# An antibody Fv against a CobW C-terminal domain

The site on this target, a CobW C-terminal domain-containing protein from Paracoccus methylarcula, posed a problem of mixed chemistry. A helix bearing both arginine and aspartate lay beside leucines, a proline and several charged loop residues, so a binder had to cover nonpolar surface while accommodating charges of both signs.

Target sequence: MPVPARGHVPTPAPHGQFASLLLTPDGLVDAEGLAQALAGDPDITRAKGFVPTRTGLALLHVVGHRNSVEAATGDHPVGVVCIGLKGRLDPARLNRAMSDAEAAVRPVS

Starting Fv: VH: QVQLQQSGTELMRPGASVKISCKAFGYTFTDSYINWMKQRPGQGLDWIGYINPGTGIPTNNRKFKGKATLTVDRSSSTAYMELSSLTSEDSAVYYCARDNPPTIGLQYWGQGTLVTVSA VL: DIVLTQSPTYLAVSLGQRATISCRASESVYLLEINNLHWYQQKPGQPPKLLIYRASNLASGIPARFSGSGSRTDFTLTINPVETDDVATYYCQQTLKLPYTFGSGTKLEIK

Backbone model:
Amino acid sequence: MPVPARGHVPTPAPHGQFASLLLTPDGLVDAEGLAQALAGDPDITRAKGFVPTRTGLALLHVVGHRNSVEAATGDHPVGVVCIGLKGRLDPARLNRAMSDAEAAVRPVS
Amino acid sequence: QVQLQQSGTELMRPGASVKISCKAFGYTFTDSYINWMKQRPGQGLDWIGYINPGTGIPTNNRKFKGKATLTVDRSSSTAYMELSSLTSEDSAVYYCARDNPPTIGLQYWGQGTLVTVSA
Amino acid sequence: DIVLTQSPTYLAVSLGQRATISCRASESVYLLEINNLHWYQQKPGQPPKLLIYRASNLASGIPARFSGSGSRTDFTLTINPVETDDVATYYCQQTLKLPYTFGSGTKLEIK
């Protein structure tokens, strides 16, 4: 499969019963912790995107209760698109998931 | 029957440290975050931070960085907040509260712990 | 940080009349069709009590004479009719962005 073009992060257009939220990190992220938190969220159907980590850019992918994190190559826009049922997708809970993932790797200094 | 029970009044001197407890009853302790708030007499509420009891990872308001340390003891279903290097500015009532989830706010509060710091 | 400004600071209302309390956020607390703003009542010597969540939803056990309205940056708590049990200080709170913040408070008194 071809690598997505630089600067392009498609936001899926939900149809009918679905909505989406783009989570954008302010710094380095515990990608494994974030993926696990999103996979455990009952209101998320899918999530996908790129986050910066201590070891480089990572691709995060969540489908239902399953998740994967793998190293990414090349430049990609950072951000994770979360998709769920309209009216159920909860921005405060999702923002907290990203903030927690940032706190988990935040350096003491 | 959800209840948060806080430790009692603390009369402290400047420079000391104090540790306030918040014991949870009636729910699975690791299912909800514990938030901490400060309220000075006749004043509003400041959010100090919260802690995820499942991971033990806290997030503090930067206003309280270096002042407040949040921890949990999962075996006793108890959250703690330690205040260090006390000054008169730390004299306040301190509350713990459980969120469930953050979009519905703080439904369950402890009764509050008064900390008085005087020379 | 999101600053929540309440008005008025002090409010005196006759029994049976309508009380209206305002909360203005320095930036929008609205996302995904949710206003992440909550209202609390606090009586002397007691912890705050949740009245309204997500701007307009009545919390469990709260009388229907309490209501909330508004969106994005401008919010209103309405008490109608005011009863003696409503003498308290009222706070708004936002939970969209860290740090969570509370409004400065409105003290309600009976004339």

All structures and binding outcomes here were computed predictions, and none was measured. Numbering is sequential along each chain. Binder residues carry a VH or VL label, and unlabelled residues belong to the target.

In the starting model, VH Tyr33, VH Tyr50 and VH Asp99 gathered around Arg96 and Asp100 on the helix, while VL CDR1 covered Leu21, Leu89 and Pro91. Each mutant was built from, and compared with, the best design so far, called the incumbent.

## The Pro91 patch and its surroundings

The first mutant combined VH Thr103Lys in CDR3 with VL Ile34His in CDR1. The threonine had grazed Asp90, and the isoleucine had rested on Pro91. In the model, the pair left the binder far worse at binding. No reliable pose emerged, but a polar imidazole may have been a poor cover for the proline ring.

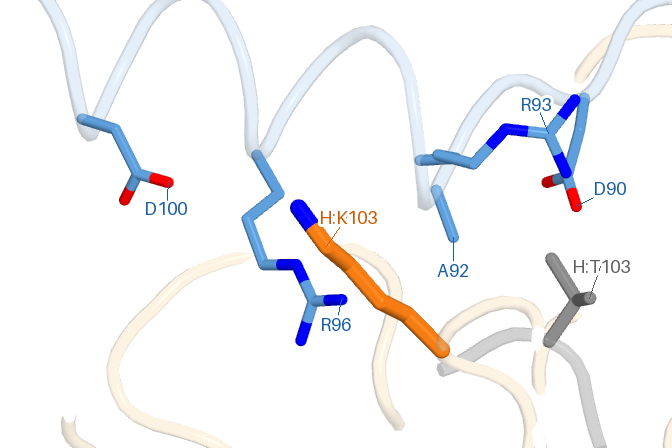
VH Thr103Lys is overlaid on the earlier pose near Asp90, Arg93 and Arg96, with the old side chain gray, the new one orange and target residues blue. Only one of the repeated predictions is pictured each time, with dashes for its possible hydrogen bonds; the text counts only contacts that most of the models share.

VL Leu31Phe and VL Leu96Arg replaced a CDR1 leucine lying against Leu21 and Pro91 and a CDR3 leucine with a backbone hydrogen bond to Asn95. This mutant was predicted to stick far less well than the incumbent. Its placement was uncertain. Arginine could still offer the backbone bond, so added bulk or a charge near Pro91 seemed a likelier cause.

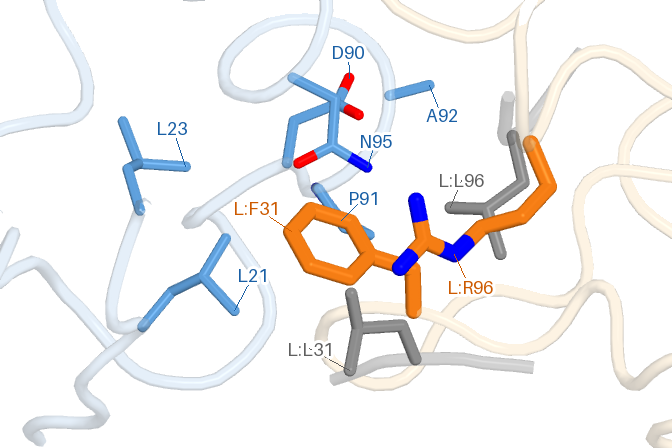
VL Leu31Phe and VL Leu96Arg are overlaid on the earlier pose beside Leu21, Pro91 and Asn95.

VL Leu31Asn changed the same cover over Leu21 and Pro91, while VL Tyr100Asp replaced a CDR3 ring that just reached Arg96. Once both were introduced, the Fv became a much weaker binder in the prediction. The model found no convincing complex. Despite its marginal contact, the tyrosine may have supported the loops where VH and VL meet.

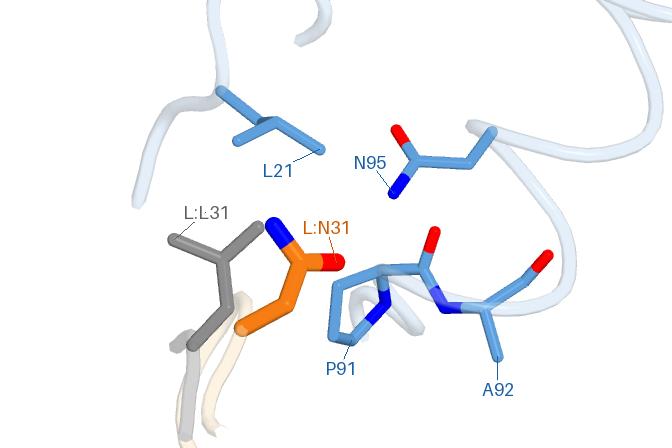
VL Leu31Asn is overlaid on the earlier pose near Leu21, Pro91 and Asn95.

## The helix face and the VL CDR1 leucines

VH Ile57Phe enlarged a CDR2 residue resting on Ala104, and VH Pro101Gly altered a CDR3 position with no consistent target contact. Given these substitutions, the model expected greatly diminished binding. Without a dependable pose, the cause stayed open: the ring might have crowded the helix, or glycine might have loosened a loop that proline had restrained.

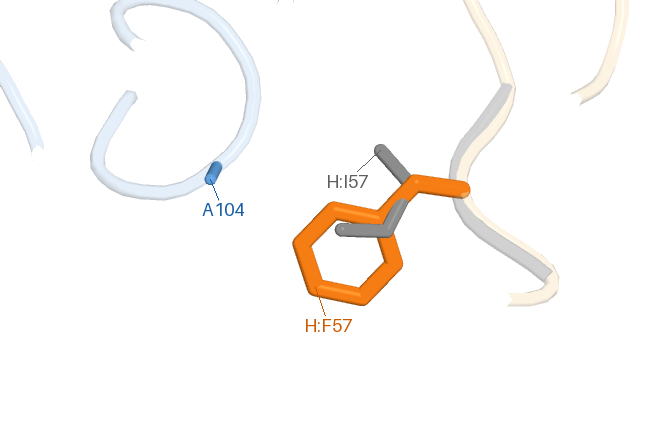
VH Ile57Phe is overlaid on the earlier pose next to Ala104.

VH Tyr33Pro came with VL Leu32Met. The CDR1 tyrosine had lain against Arg96 and Asp100 and hydrogen-bonded to the latter, while the leucine had touched Leu21, Leu89 and Pro91. The prediction was a far worse binder, with no settled pose. Methionine preserved nonpolar character, so the loss of the tyrosine's ring and hydroxyl was the stronger suspect.

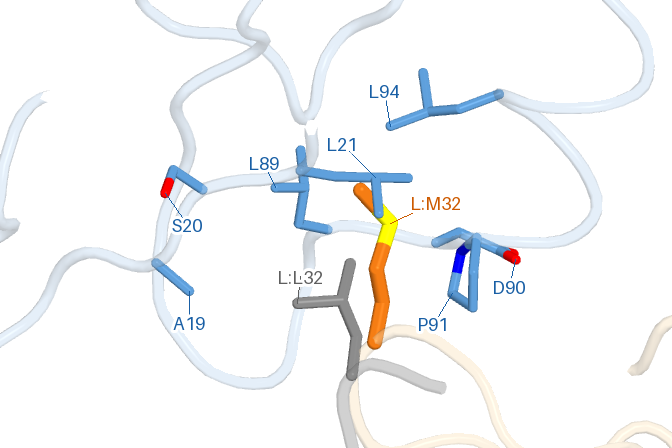
VL Leu32Met is overlaid on the earlier pose among Leu21, Leu89 and Pro91.

VH Tyr33Met and VL Tyr100Asn removed two rings near Arg96, the first also bonded to Asp100 and the second only brushing the arginine. Modelled binding was again much poorer, and the Fv could not be placed reliably. Methionine offered neither a flat face for arginine nor a hydroxyl for aspartate, though either substitution could have contributed.

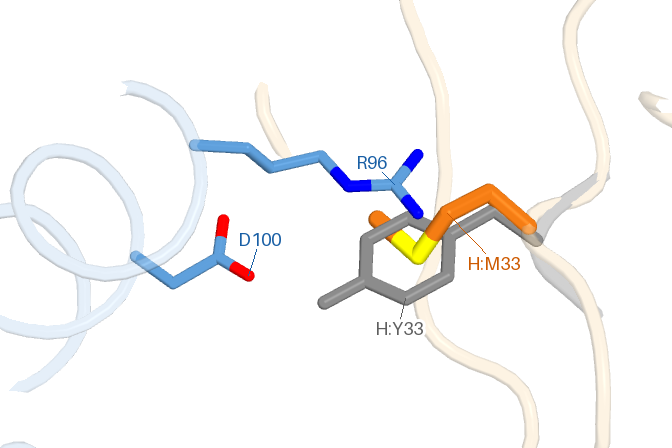
VH Tyr33Met is overlaid on the earlier pose facing Arg96 and Asp100.

VL Leu31His and VL Leu32Phe changed both leucines over Leu21 and Pro91, the second of which also reached Leu89. The mutant was computed to hold the target far less well than the incumbent. No trustworthy contacts emerged, but two rigid rings may have fitted poorly where branched aliphatic side chains had sat.

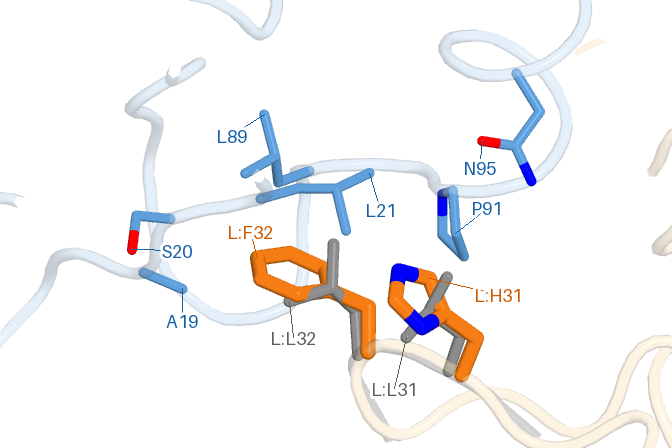
VL Leu31His and VL Leu32Phe are overlaid on the earlier pose near Leu21, Leu89 and Pro91.

## The rim around Ala92 and Arg93

VL Asn36Ser in CDR1 and VL Leu98Pro in CDR3 altered peripheral residues, the asparagine skimming Pro91 and Ala92 and the leucine skimming Ser99. With both introduced, the Fv became a tighter predicted binder and the new incumbent. The replacements remained just as peripheral, but VL Leu96 now lay against Pro91. The benefit may therefore have come indirectly, through a shift in the loops.

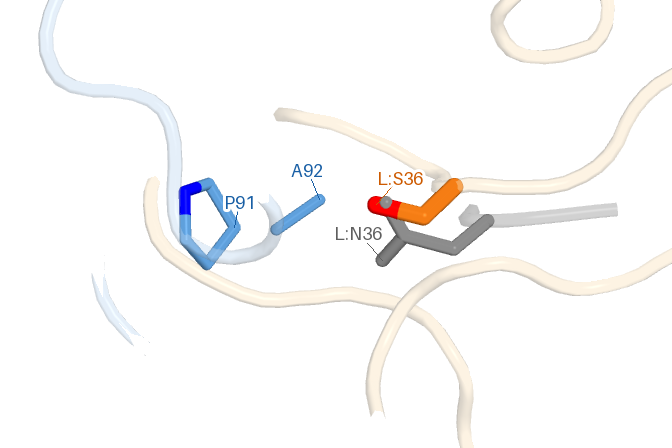
VL Asn36Ser is shown beside Pro91 and Ala92.

VH Pro102Arg and VH Ile104Leu both fell in CDR3. The proline had made a backbone hydrogen bond to Arg93, and the isoleucine had covered Ala92, Arg93 and Arg96. The model expected improved binding, and both were carried forward. VH Arg102 kept the backbone bond and added a salt bridge to Asp43, although it approached the like charges of Arg88 and Arg93. VH Leu104 touched Ala92 and Arg93 but not Arg96. Longer reach or an altered loop shape could have helped, and neither substitution was tested alone.

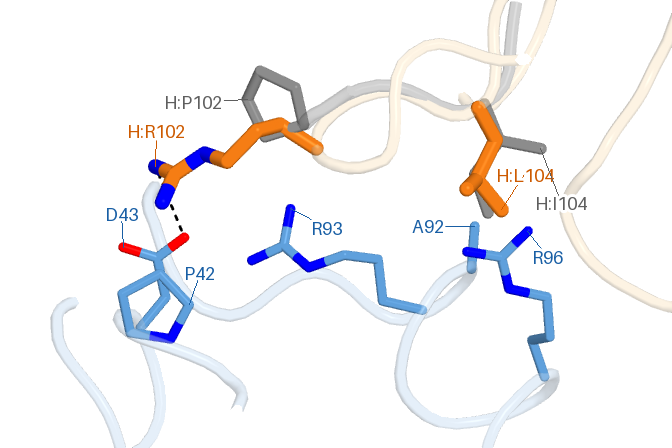
VH Pro102Arg and VH Ile104Leu are shown with Pro42, Asp43, Ala92, Arg93 and Arg96.

VL Thr95Val and VL Pro98Leu, the latter restoring the starting residue, changed CDR3 positions that only grazed Ala92 and Ser99, respectively. The result was a better predicted binder, which became the incumbent. Both contacts stayed marginal, while VH Leu104 gained packing against Arg96. Exchanging a hydroxyl for a methyl may have adjusted packing between the loops. The proline, evidently, was not essential in this background.

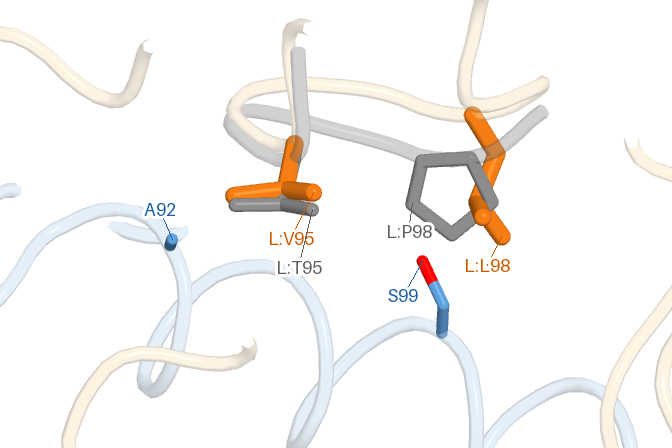
VL Thr95Val and VL Pro98Leu are shown near Ala92 and Ser99.

## The target loops around Asp90 and Asp43

VH Pro58Tyr replaced a CDR2 residue at the edge of Ala103, and VL Ile34Gln replaced one that by now covered Asp90 and Pro91. In the model, the pair worsened binding. The tyrosine stayed peripheral, while the glutamine gave up the packing for hydrogen bonds to the backbone of Gly87 and Leu89. Such bonds compete with water and may not have repaid the lost nonpolar contact.

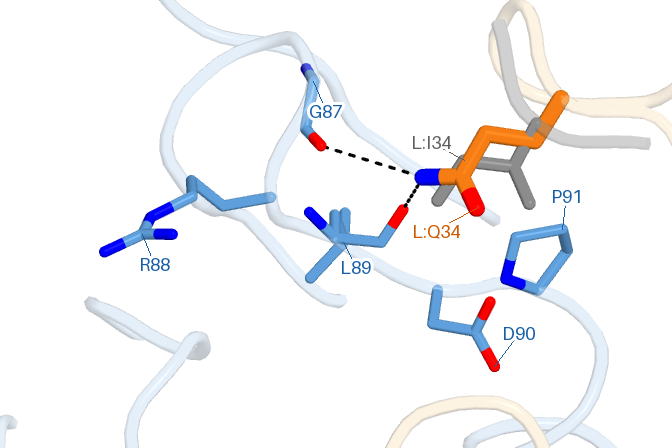
VL Ile34Gln is shown beside Gly87, Leu89, Asp90 and Pro91.

VH Arg102Phe came with VL Leu31Asp. The arginine had touched Pro42, paired with Asp43 and made its backbone bond to Arg93, and the leucine had covered Leu21 and Pro91. This mutant was predicted to stick about as well as the incumbent, which was retained. Phenylalanine kept the Pro42 contact and backbone bond, shedding both the salt bridge and the like charge near Arg93, changes that perhaps cancelled. The aspartate kept only Pro91, suggesting that its position did not strictly need a hydrophobic residue.

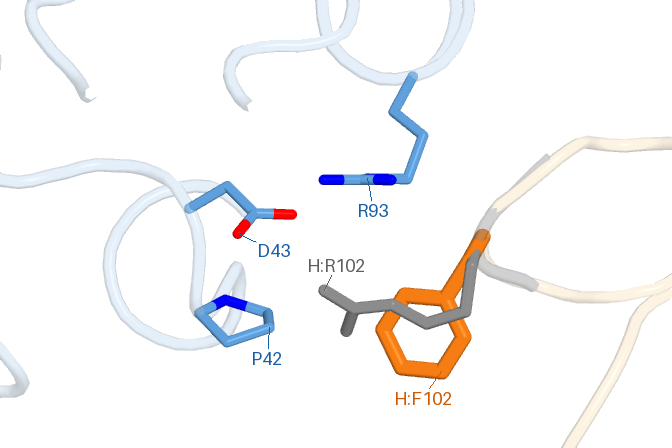
VH Arg102Phe is shown with Pro42, Asp43 and Arg93.

## The helix from Pro91 to Asp100

VL Ser36Thr enlarged a residue skimming Pro91 and Ala92, while VL Leu96Asp replaced the leucine that covered Pro91 and bonded through its backbone to Asn95. Once these were introduced, predicted binding became far weaker, and no credible pose remained. Both charges tried at VL position 96 had now accompanied large losses, consistent with a need for nonpolar character there.

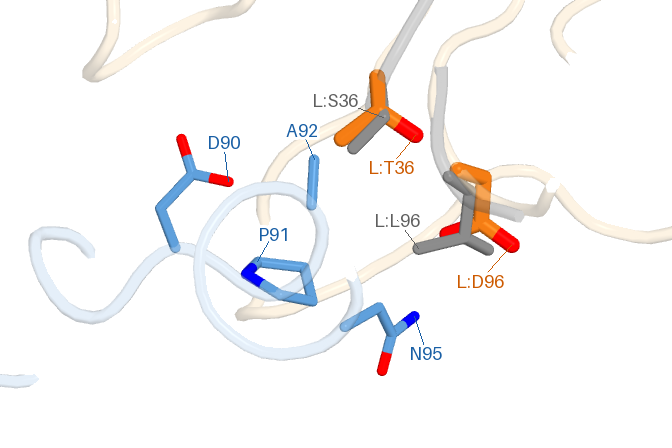
VL Leu96Asp and VL Ser36Thr are overlaid on the earlier pose near Pro91, Ala92 and Asn95.

VH Tyr33Gly removed the side chain engaging Arg96 and Asp100, and VL Glu33Val replaced a CDR1 residue lying against Lys86. The model expected sharply diminished binding and gave no firm placement. Glycine probably left a gap over the helix, and valine removed a potentially helpful negative charge near the lysine.

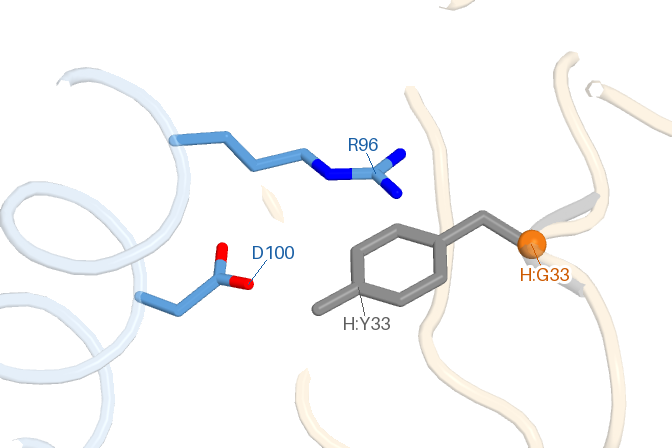
VH Tyr33Gly is overlaid on the earlier pose opposite Arg96 and Asp100.

VH Tyr33Asp changed that same partner of Arg96 and Asp100. It came with VL Arg54Tyr in CDR2, where the arginine had formed a salt bridge with Asp90 while sitting near Arg93. The prediction was a far worse binder. The new aspartate touched and paired with Arg96 but brought its charge close to Asp100. VL Tyr54 lay against Asp90 and hydrogen-bonded to it, and VH Tyr50 added a hydrogen bond to Arg96 and packing on Asp100. These gains apparently did not offset the repulsion, the missing ring and the lost Asp90 salt bridge.

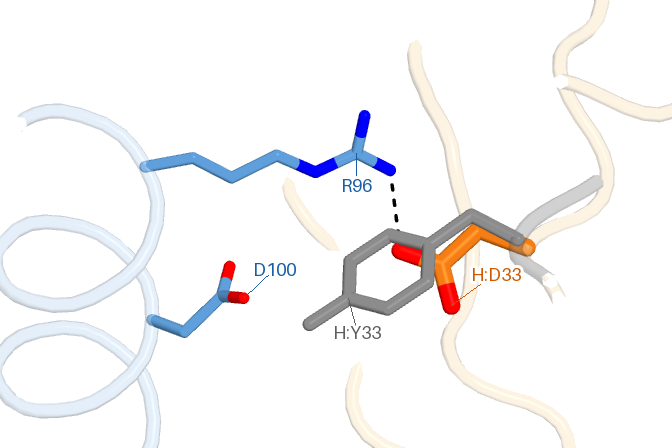
VH Tyr33Asp is shown with Arg96 and Asp100.

VL Leu31Asp and VL Ile34Leu changed the residues covering Leu21 and Pro91, and Asp90 and Pro91, respectively. In the model, they left binding essentially unchanged, and the incumbent stayed. The aspartate again lost Leu21 but kept Pro91, while leucine preserved both of the isoleucine's contacts. Aliphatic character at VL position 34 seemed to matter more than its branching.

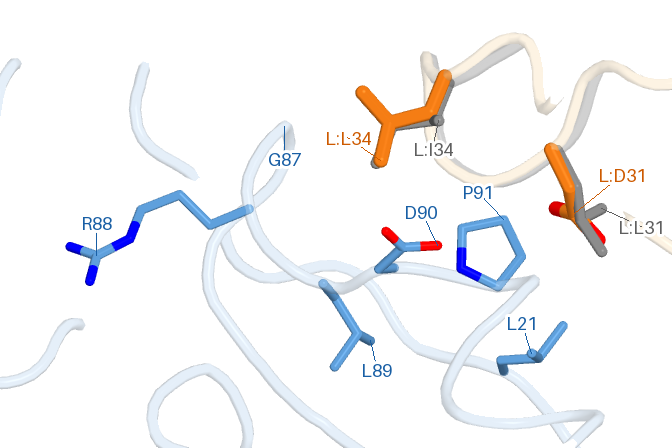
VL Leu31Asp and VL Ile34Leu are shown near Leu21, Asp90 and Pro91.

## What the target favored

The best design carried VH Pro102Arg, VH Ile104Leu, VL Asn36Ser and VL Thr95Val. It had a confidently modelled interface and was predicted to bind far better than the start.

Final Fv: VH: QVQLQQSGTELMRPGASVKISCKAFGYTFTDSYINWMKQRPGQGLDWIGYINPGTGIPTNNRKFKGKATLTVDRSSSTAYMELSSLTSEDSAVYYCARDNPRTLGLQYWGQGTLVTVSA VL: DIVLTQSPTYLAVSLGQRATISCRASESVYLLEINSLHWYQQKPGQPPKLLIYRASNLASGIPARFSGSGSRTDFTLTINPVETDDVATYYCQQVLKLPYTFGSGTKLEIK

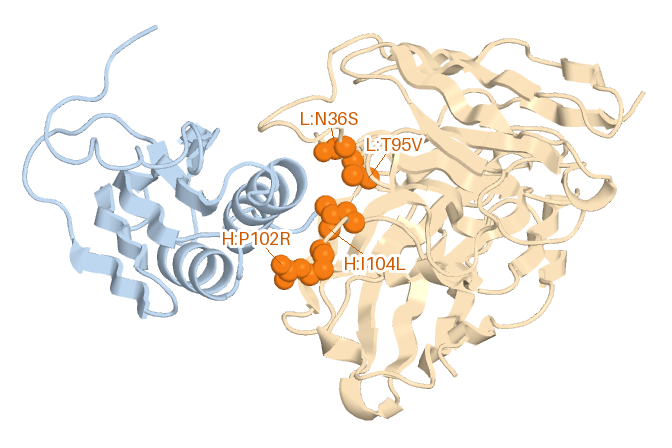
The final complex is shown with the target pale blue, the binder pale orange and the side chains that differ from the start as orange spheres.

Because substitutions always came in pairs, preferences at single positions remained inferences. On the helix, the predictions favored VH Tyr33, whose ring and hydroxyl served Arg96 and Asp100 together; every mutant lacking it fared far worse. VH Tyr50 and VH Asp99 completed that cluster but were never varied. Around Pro91, the predictions favored aliphatic side chains at VL positions 32, 34 and 96, with VL Arg54 alongside to pair with Asp90.

The edges allowed more freedom. VH position 102 accepted arginine or phenylalanine against Pro42, VL position 31 tolerated aspartate, and the gains came from VH CDR3 and residues at the rim. The predictions argued against charge at VL position 96, polar replacements at VL position 34, paired rings at VL positions 31 and 32, and any new bond to Arg96 that placed a negative charge beside Asp100.